# Side-chain substitutions in a minibinder against a pyridoxamine 5'-phosphate oxidase family protein

The target was a pyridoxamine 5'-phosphate oxidase family protein from Acidobacteriota, and the sequence used may represent one domain of it. The binding site was a largely helical surface with adjoining loops and strands, where hydrophobic side chains lay alongside a run of basic ones. All structures and binding effects described here were computed, and none was measured.

Target sequence: MLSVLLKEMTEQECHEFLGLSRFGRLGCSLDDEPYVVPFYFACDSGFVYALATRGQKIEWMRKNPKVCVQIDEIKSATQWVSVIGRGLYEELADPQYADERVHARKLLGRRPQWWLGALGERQLKSGNGLIEPLFFRIRITSVTGLRATRETDQSGP

Starting binder, 66 residues: SILDRIEKNPDAKRAYKALAFVADMFSYFLEDVAENGPDDDDEEDYDTYVSLLRRLLRELIEALRQ

Backbone model:
């Protein structure tokens, strides 16, 4: 029989895990309807930076900036971590955010295969729609996390 | 001008904008490597950028021939 120990993570543990993560799920909502998509991101100083093409998630976040980011690492049914960061959408298109766009580009410039996948290849290919990537960030206002560990017999005592 | 030709051709305009965006990201990648030092994935990341830029440039040139 497998035993699972579930522990709530501290705020510091959640931020450390988020800071090491580059891929997860972005949750948004409008009129009580949830919408969740995978996304590539980079975390720095309490902000989650990402880029996307325009679409339903951008339209919804403009109307309701309350969003969440979910990340996890799942080794098995008895060994996993899940962290949720709640925050507020901030679009970086305005000229006042020029420095933040430079910062986002530096954070996101590593791992182009990841953000190309998140944007979809057709966004960068001839014959598709006009490419207009939009940089945004999420100001993380709270984090929660849960860690599952497998309890097995130990050798001694 | 060549820019006027690009603006008037939707396929060329799409290829040009994609090329400009990827080139911009590549320049920030190179600056970050120079400033903060290499990591294990830099060679793969560099190859990905170069391959993509070559493909996008080829698409732009082909669009302008039509």

The starting binder met the target through its second helix, its third helix and the acidic loop between them. Each design was made from the working design, the best at that point, and compared with it. All substitutions were in the binder.

## Design 1: F21A

Phe21, in the binder's second helix, rested against target Leu51, Trp115, Pro133 and Phe135. Its replacement by alanine came out behind in the prediction, with no reliable binding arrangement, and was dropped. A methyl group probably could not fill the hydrophobic space that the ring had occupied.

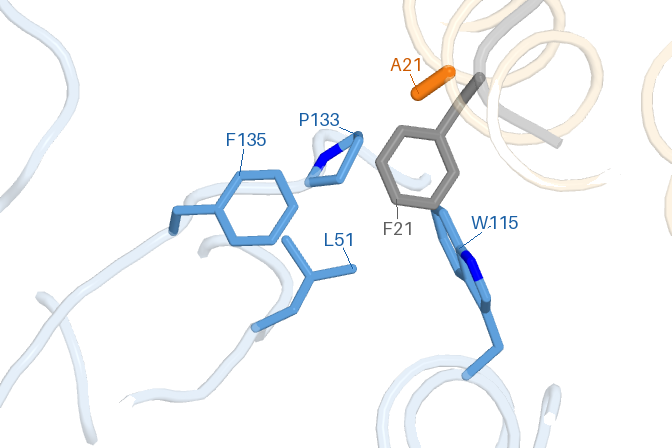
The F21A site, with the old side chain in gray, the new one in orange, and target Leu51, Trp115, Pro133 and Phe135 in blue. The close-ups each come from a single predicted structure, whose polar contacts are dashed; some don't hold up in repeat predictions, and the text doesn't count them.

## Design 2: F21W and Y28H

Here Phe21 became tryptophan in the same hydrophobic patch, and Tyr28, which lay along target Val102, Arg105 and Lys106, became histidine. In the prediction the pair came out behind and was discarded. The binder could not be placed with confidence. Tryptophan may have been too bulky, or histidine too small and polar to cover the target helix, but the effects were not separated.

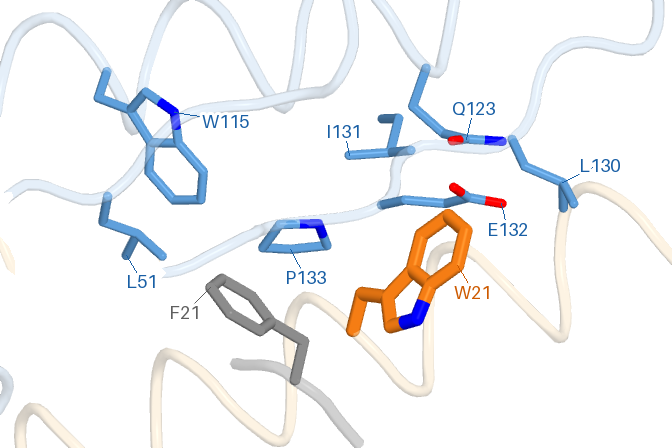
F21W among target residues including Leu51, Trp115, Leu130 and Pro133.

## Design 3: E44A

Glu44, in the binder's third helix, only grazed target Gln113. Alanine came out level in the prediction, so the working design stayed as it was. Ala44 made no lasting contact, which suggested that the glutamate had contributed little.

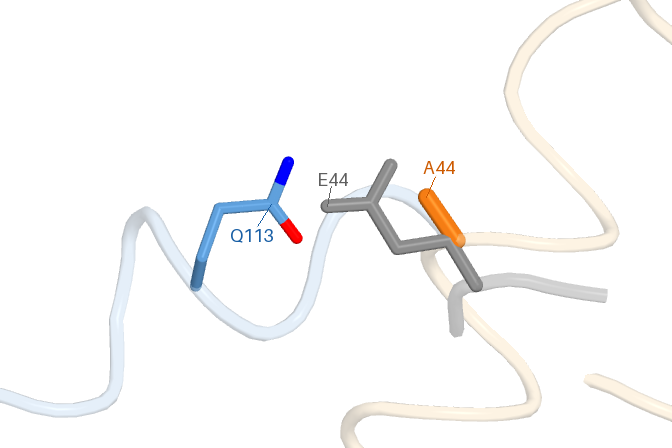
E44A beside target Gln113.

## Design 4: K17L and V33T

Both positions lay in the binder's second helix, where Lys17 leaned on target Leu130 and Val33 brushed target Arg110. With leucine and threonine installed, the design came out behind in the prediction and was set aside. Its placement on the target was uncertain, so the contacts offered no explanation, and neither substitution could be blamed individually.

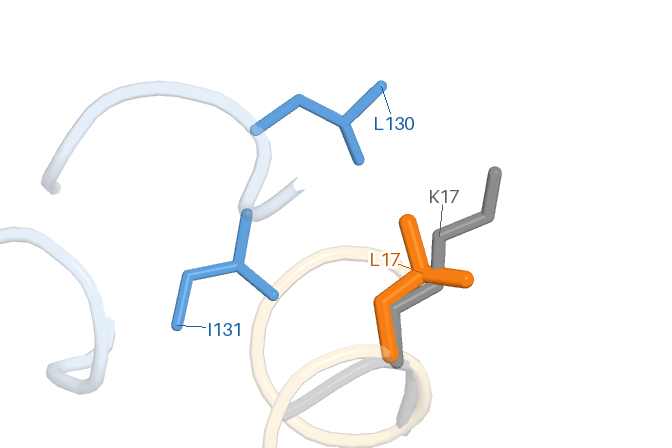
K17L laid onto the earlier design's pose, near target Leu130 and Ile131.

## Design 5: Y49R

Tyr49, in the binder's third helix, hydrogen-bonded to the backbone of target Gly109 and packed against Pro112 and Trp115. The prediction put arginine behind, and tyrosine was retained. No dependable complex emerged. The substitution removed a flat packing surface and introduced positive charge near target Arg110 and Arg111, and either could have been unfavorable.

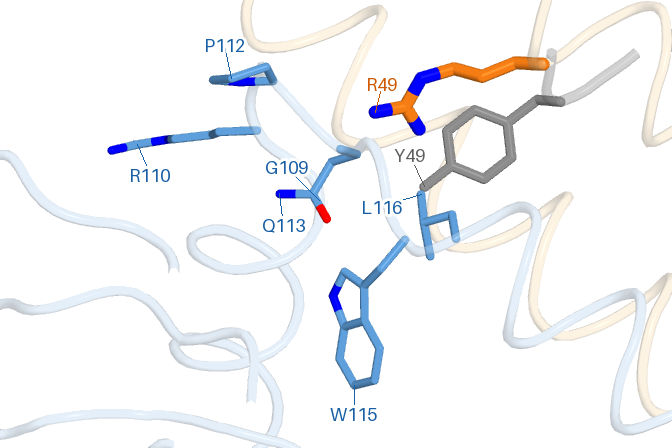
Y49R with target Gly109, Arg110, Pro112, Gln113, Trp115 and Leu116.

## Design 6: F21I and D45E

Isoleucine replaced Phe21 against target Leu51, Trp115, Pro133 and Phe135. Glutamate replaced Asp45, a third-helix residue that formed a salt bridge with target Arg111, hydrogen-bonded to its backbone and touched Pro112. This combination came out behind in the prediction and was not kept. The binding geometry was unresolved. Hydrophobicity and charge had been conserved, so shape was a plausible cause, though at which position was unclear.

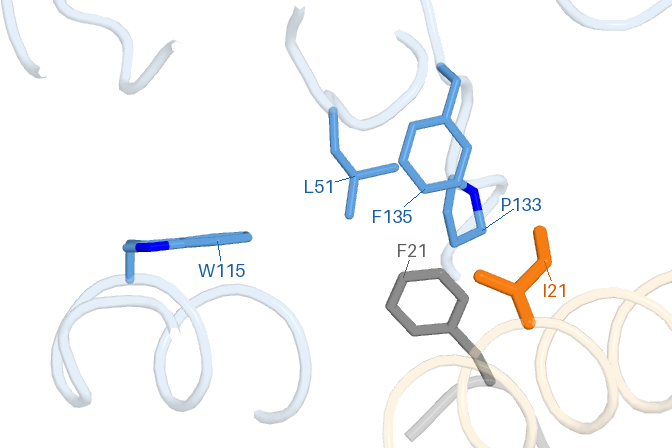
F21I facing target Leu51, Trp115, Pro133 and Phe135.

## Design 7: D45E

The glutamate was next introduced alone, lengthening the binder side chain that met target Arg111 and Pro112. It too came out behind in the prediction, without a trustworthy pose, and was dropped. A position so near the target backbone may have had no room for an extra methylene group. Since D45E sufficed for a setback, the previous design said little about isoleucine at position 21.

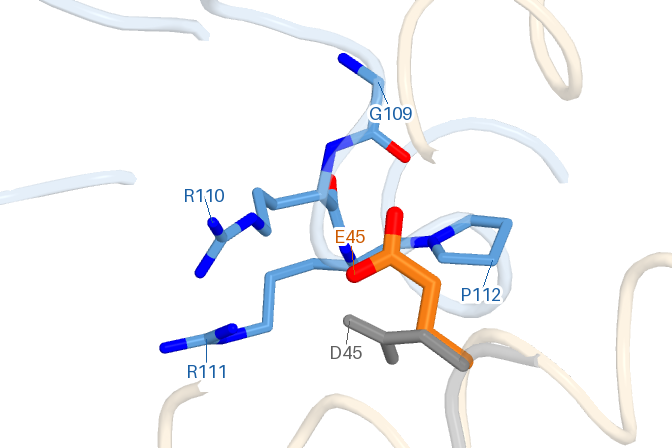
D45E laid onto the earlier design's pose, beside target Gly109, Arg110, Arg111 and Pro112.

## Design 8: F21L and F29S

Leucine replaced Phe21 in the hydrophobic patch, and serine replaced Phe29, a second-helix residue lying over target Gly109 and Arg110. The predicted result was behind the working design, which remained unchanged. No convincing docked structure was obtained. Removing both rings probably cost packing surface, although the share of each was unknown.

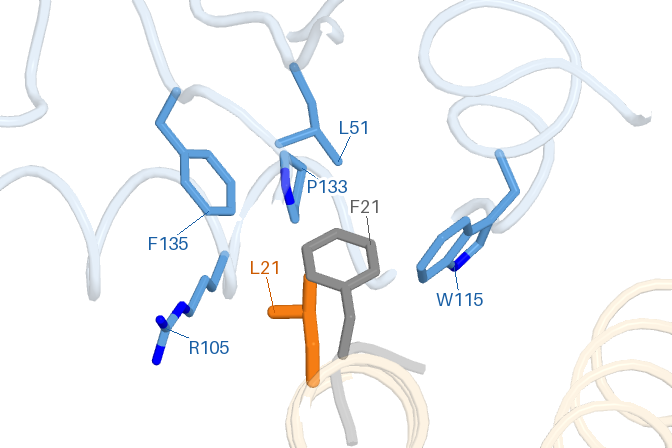
F21L with target Leu51, Arg105, Trp115, Pro133 and Phe135.

## Design 9: P38A and T48Y

Pro38, in the binder's loop, had no persistent target contact, whereas Thr48, in the third helix, touched target Pro112 and Gln113. The alanine and tyrosine variant came out far ahead in the prediction and became the working design.

Tyr48 kept the threonine's packing partners and added a hydrogen bond to the backbone of target Gly117, while Ala38 stayed out of contact. Elsewhere, binder Lys13 reached target Leu130, and binder Arg14 gained packing on target Gln123 and a hydrogen bond to the Leu124 backbone. The backbone hydrogen bond from binder Gly37 to target Arg110 was lost. The longer reach of tyrosine offered a likely explanation, but alanine could also have relaxed the loop, and neither was tested alone.

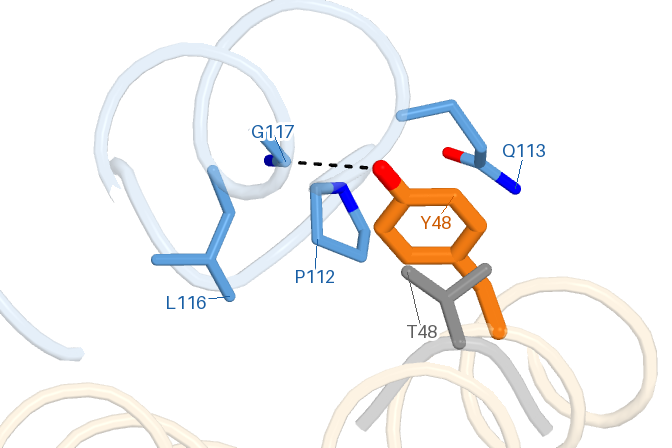
T48Y with target Pro112, Gln113, Leu116 and Gly117.

## Design 10: D39V

Asp39, in the binder's loop, formed a salt bridge with target Arg110. Valine came out far behind in the prediction and was rejected. It made only glancing contact with the arginine. Binder Arg14 also lost its contacts with target Gln123 and Leu124, although binder Tyr48 and Tyr49 gained contacts with target Leu116 and Trp115, respectively. The added packing apparently could not compensate for the missing charge pair and the losses farther away.

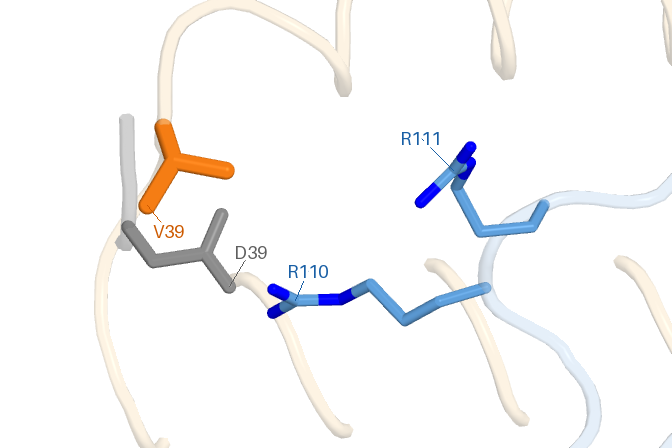
D39V near target Arg110 and Arg111.

## Design 11: D45S

Binder Asp45, still paired with target Arg111 and touching Pro112, was shortened to serine. The two designs came out about even in the prediction, so aspartate stayed. Ser45 kept the Pro112 contact and hydrogen-bonded to the backbone of target Arg110 in place of the interactions with Arg111. Binder Gly37 regained its bond to Arg110, while binder Phe21 lost contact with target Trp115. These exchanges may have balanced out, and the charge at position 45 appeared dispensable.

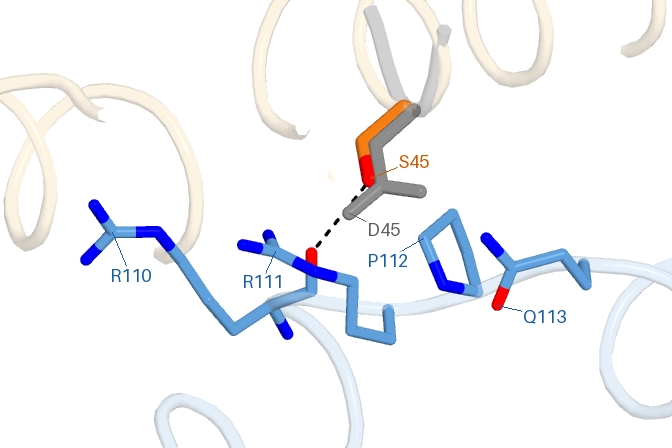
D45S with target Arg110, Arg111, Pro112 and Gln113.

## Design 12: L56Y

Leu56, farther along the binder's third helix, touched target Leu124. With tyrosine there, the design came out ahead in the prediction and was carried forward.

Tyr56 packed on target Gly120 and Leu124 and hydrogen-bonded to Glu121 and to the backbones of Gly117 and Glu121. Glycines leave a helix backbone exposed, which probably suited a flat ring bearing a hydroxyl. Binder Gly37 bonded to target Arg110 again, and binder Asp42 paired with target Arg111. Meanwhile, binder Phe21 and Met25 lost contact with target Trp115, and binder Asp45 lost its hydrogen bond to the Arg111 backbone.

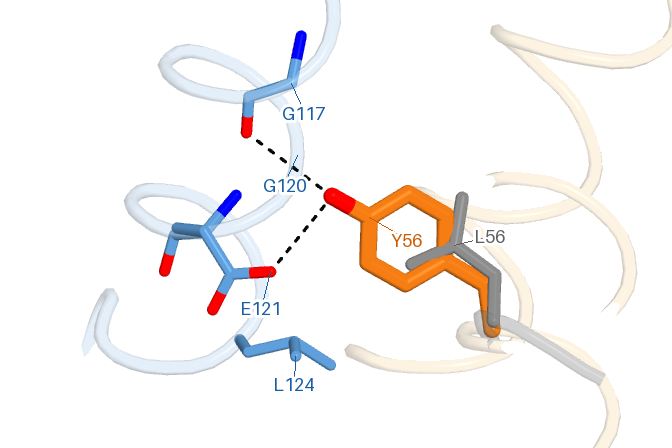
L56Y against target Gly117, Gly120, Glu121 and Leu124.

## Design 13: V22T

Val22, in the binder's second helix, packed against target Leu116. Threonine, similar in shape but polar, came out level in the prediction and was not adopted. It scarcely reached Leu116. Binder Phe21 and Met25 recovered their contacts with target Trp115, but Tyr56 lost its hydrogen bonds to the target backbone, so gains and losses may have cancelled.

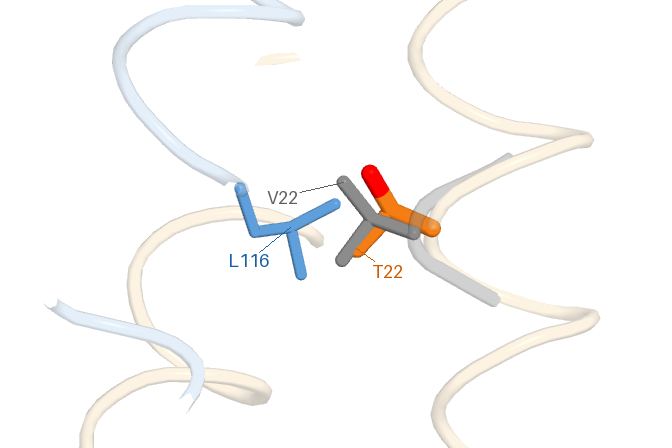
V22T next to target Leu116.

## Design 14: D45S

Serine was tried at position 45 again, now with Tyr56 present. In this background, binder Asp45 retained its salt bridge to target Arg111 and its contact with Pro112. The substitution came out ahead in the prediction and joined the working design.

Ser45 again touched Pro112 and hydrogen-bonded to the Arg110 backbone, while binder Asp41 lost its salt bridge to Arg111. Because aspartate had already lost its own backbone hydrogen bond, serine may this time have supplied one at less cost. Binder Asp42 also remained available to pair with Arg111.

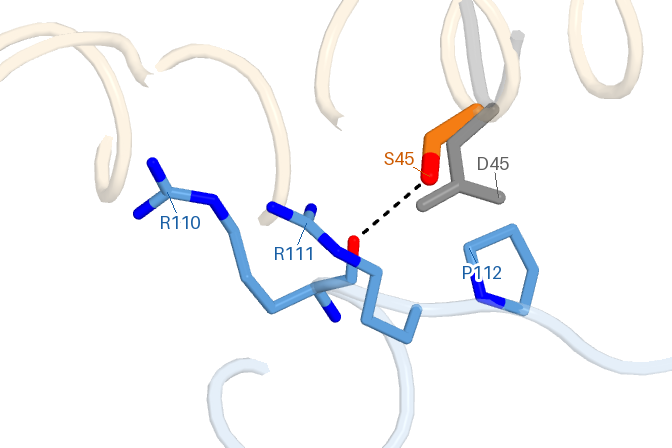
D45S with target Arg110, Arg111 and Pro112.

## Design 15: E44K

Binder Glu44 by now had no stable contact with the target. Reversing its charge left the design about even in the prediction, and glutamate was kept. Lys44 likewise found no partner, consistent with a position outside the interface.

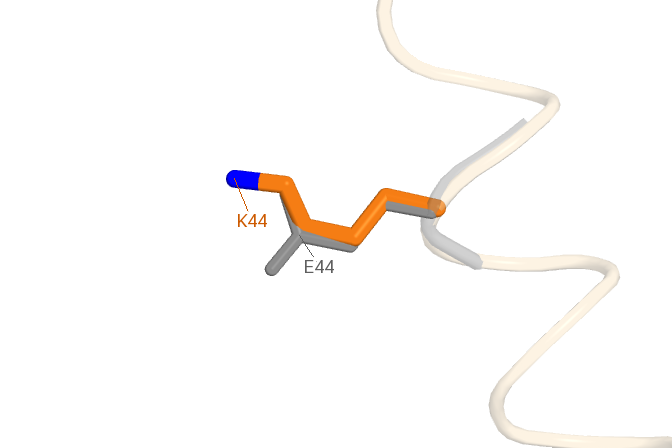
E44K, with no target residue close enough to be drawn.

## Design 16: D11A

Asp11, near the start of the binder's second helix, did not engage the target. The prediction placed alanine level with it, and the substitution was not retained. Ala11 was equally detached, which probably explained the lack of effect.

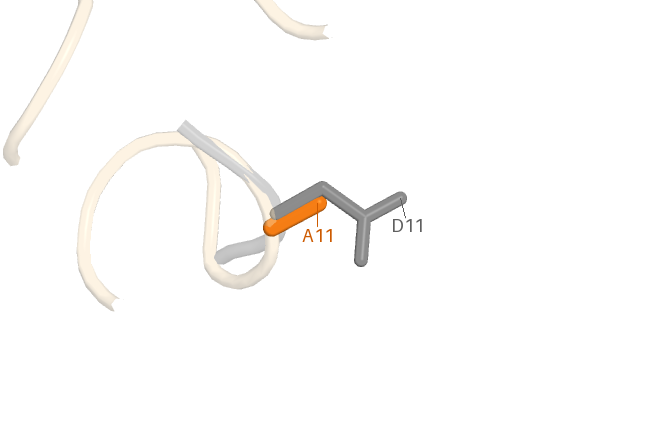
D11A, with no target residue near enough to be shown.

## The final design

The best design overall was design 14, carrying P38A, D45S, T48Y and L56Y. It came out far ahead of the starting binder in the prediction, with a confidently modelled interface.

Final sequence: SILDRIEKNPDAKRAYKALAFVADMFSYFLEDVAENGADDDDEESYDYYVSLLRRYLRELIEALRQ

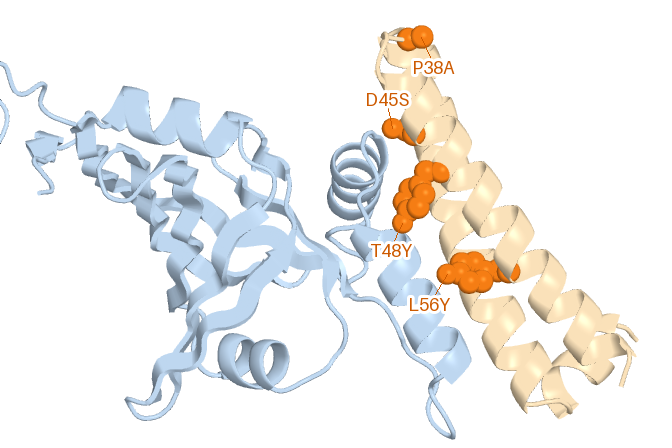
The whole final complex, with the target in pale blue, the binder in pale orange, and side chains that differ from the start as orange spheres.

## What the predictions favored against this target

On the binder's second helix, the predictions favored phenylalanine at position 21, finally seated among target Leu51, Leu116, Leu119, Pro133 and Phe135. Every design replacing it fell behind, although only alanine was tested alone. Binder Tyr28 and Phe29 covered the basic stretch from target Arg105 to Arg110, but their individual importance was not established.

That basic surface was matched by acidic binder residues, particularly Asp39, which together with Asp42 paired with target Arg110 and Arg111. On the third helix, the predictions favored tyrosines that both packed and hydrogen-bonded to the target backbone: Tyr49, Tyr56 and probably Tyr48, which arrived with Ala38. Position 45 suited a short polar side chain, with serine preferred once Tyr56 was present.

The substitutions to avoid, by these predictions, were alanine at binder position 21, valine at 39, glutamate at 45 and arginine at 49. Those tried at positions 11, 22 and 44 made little predicted difference.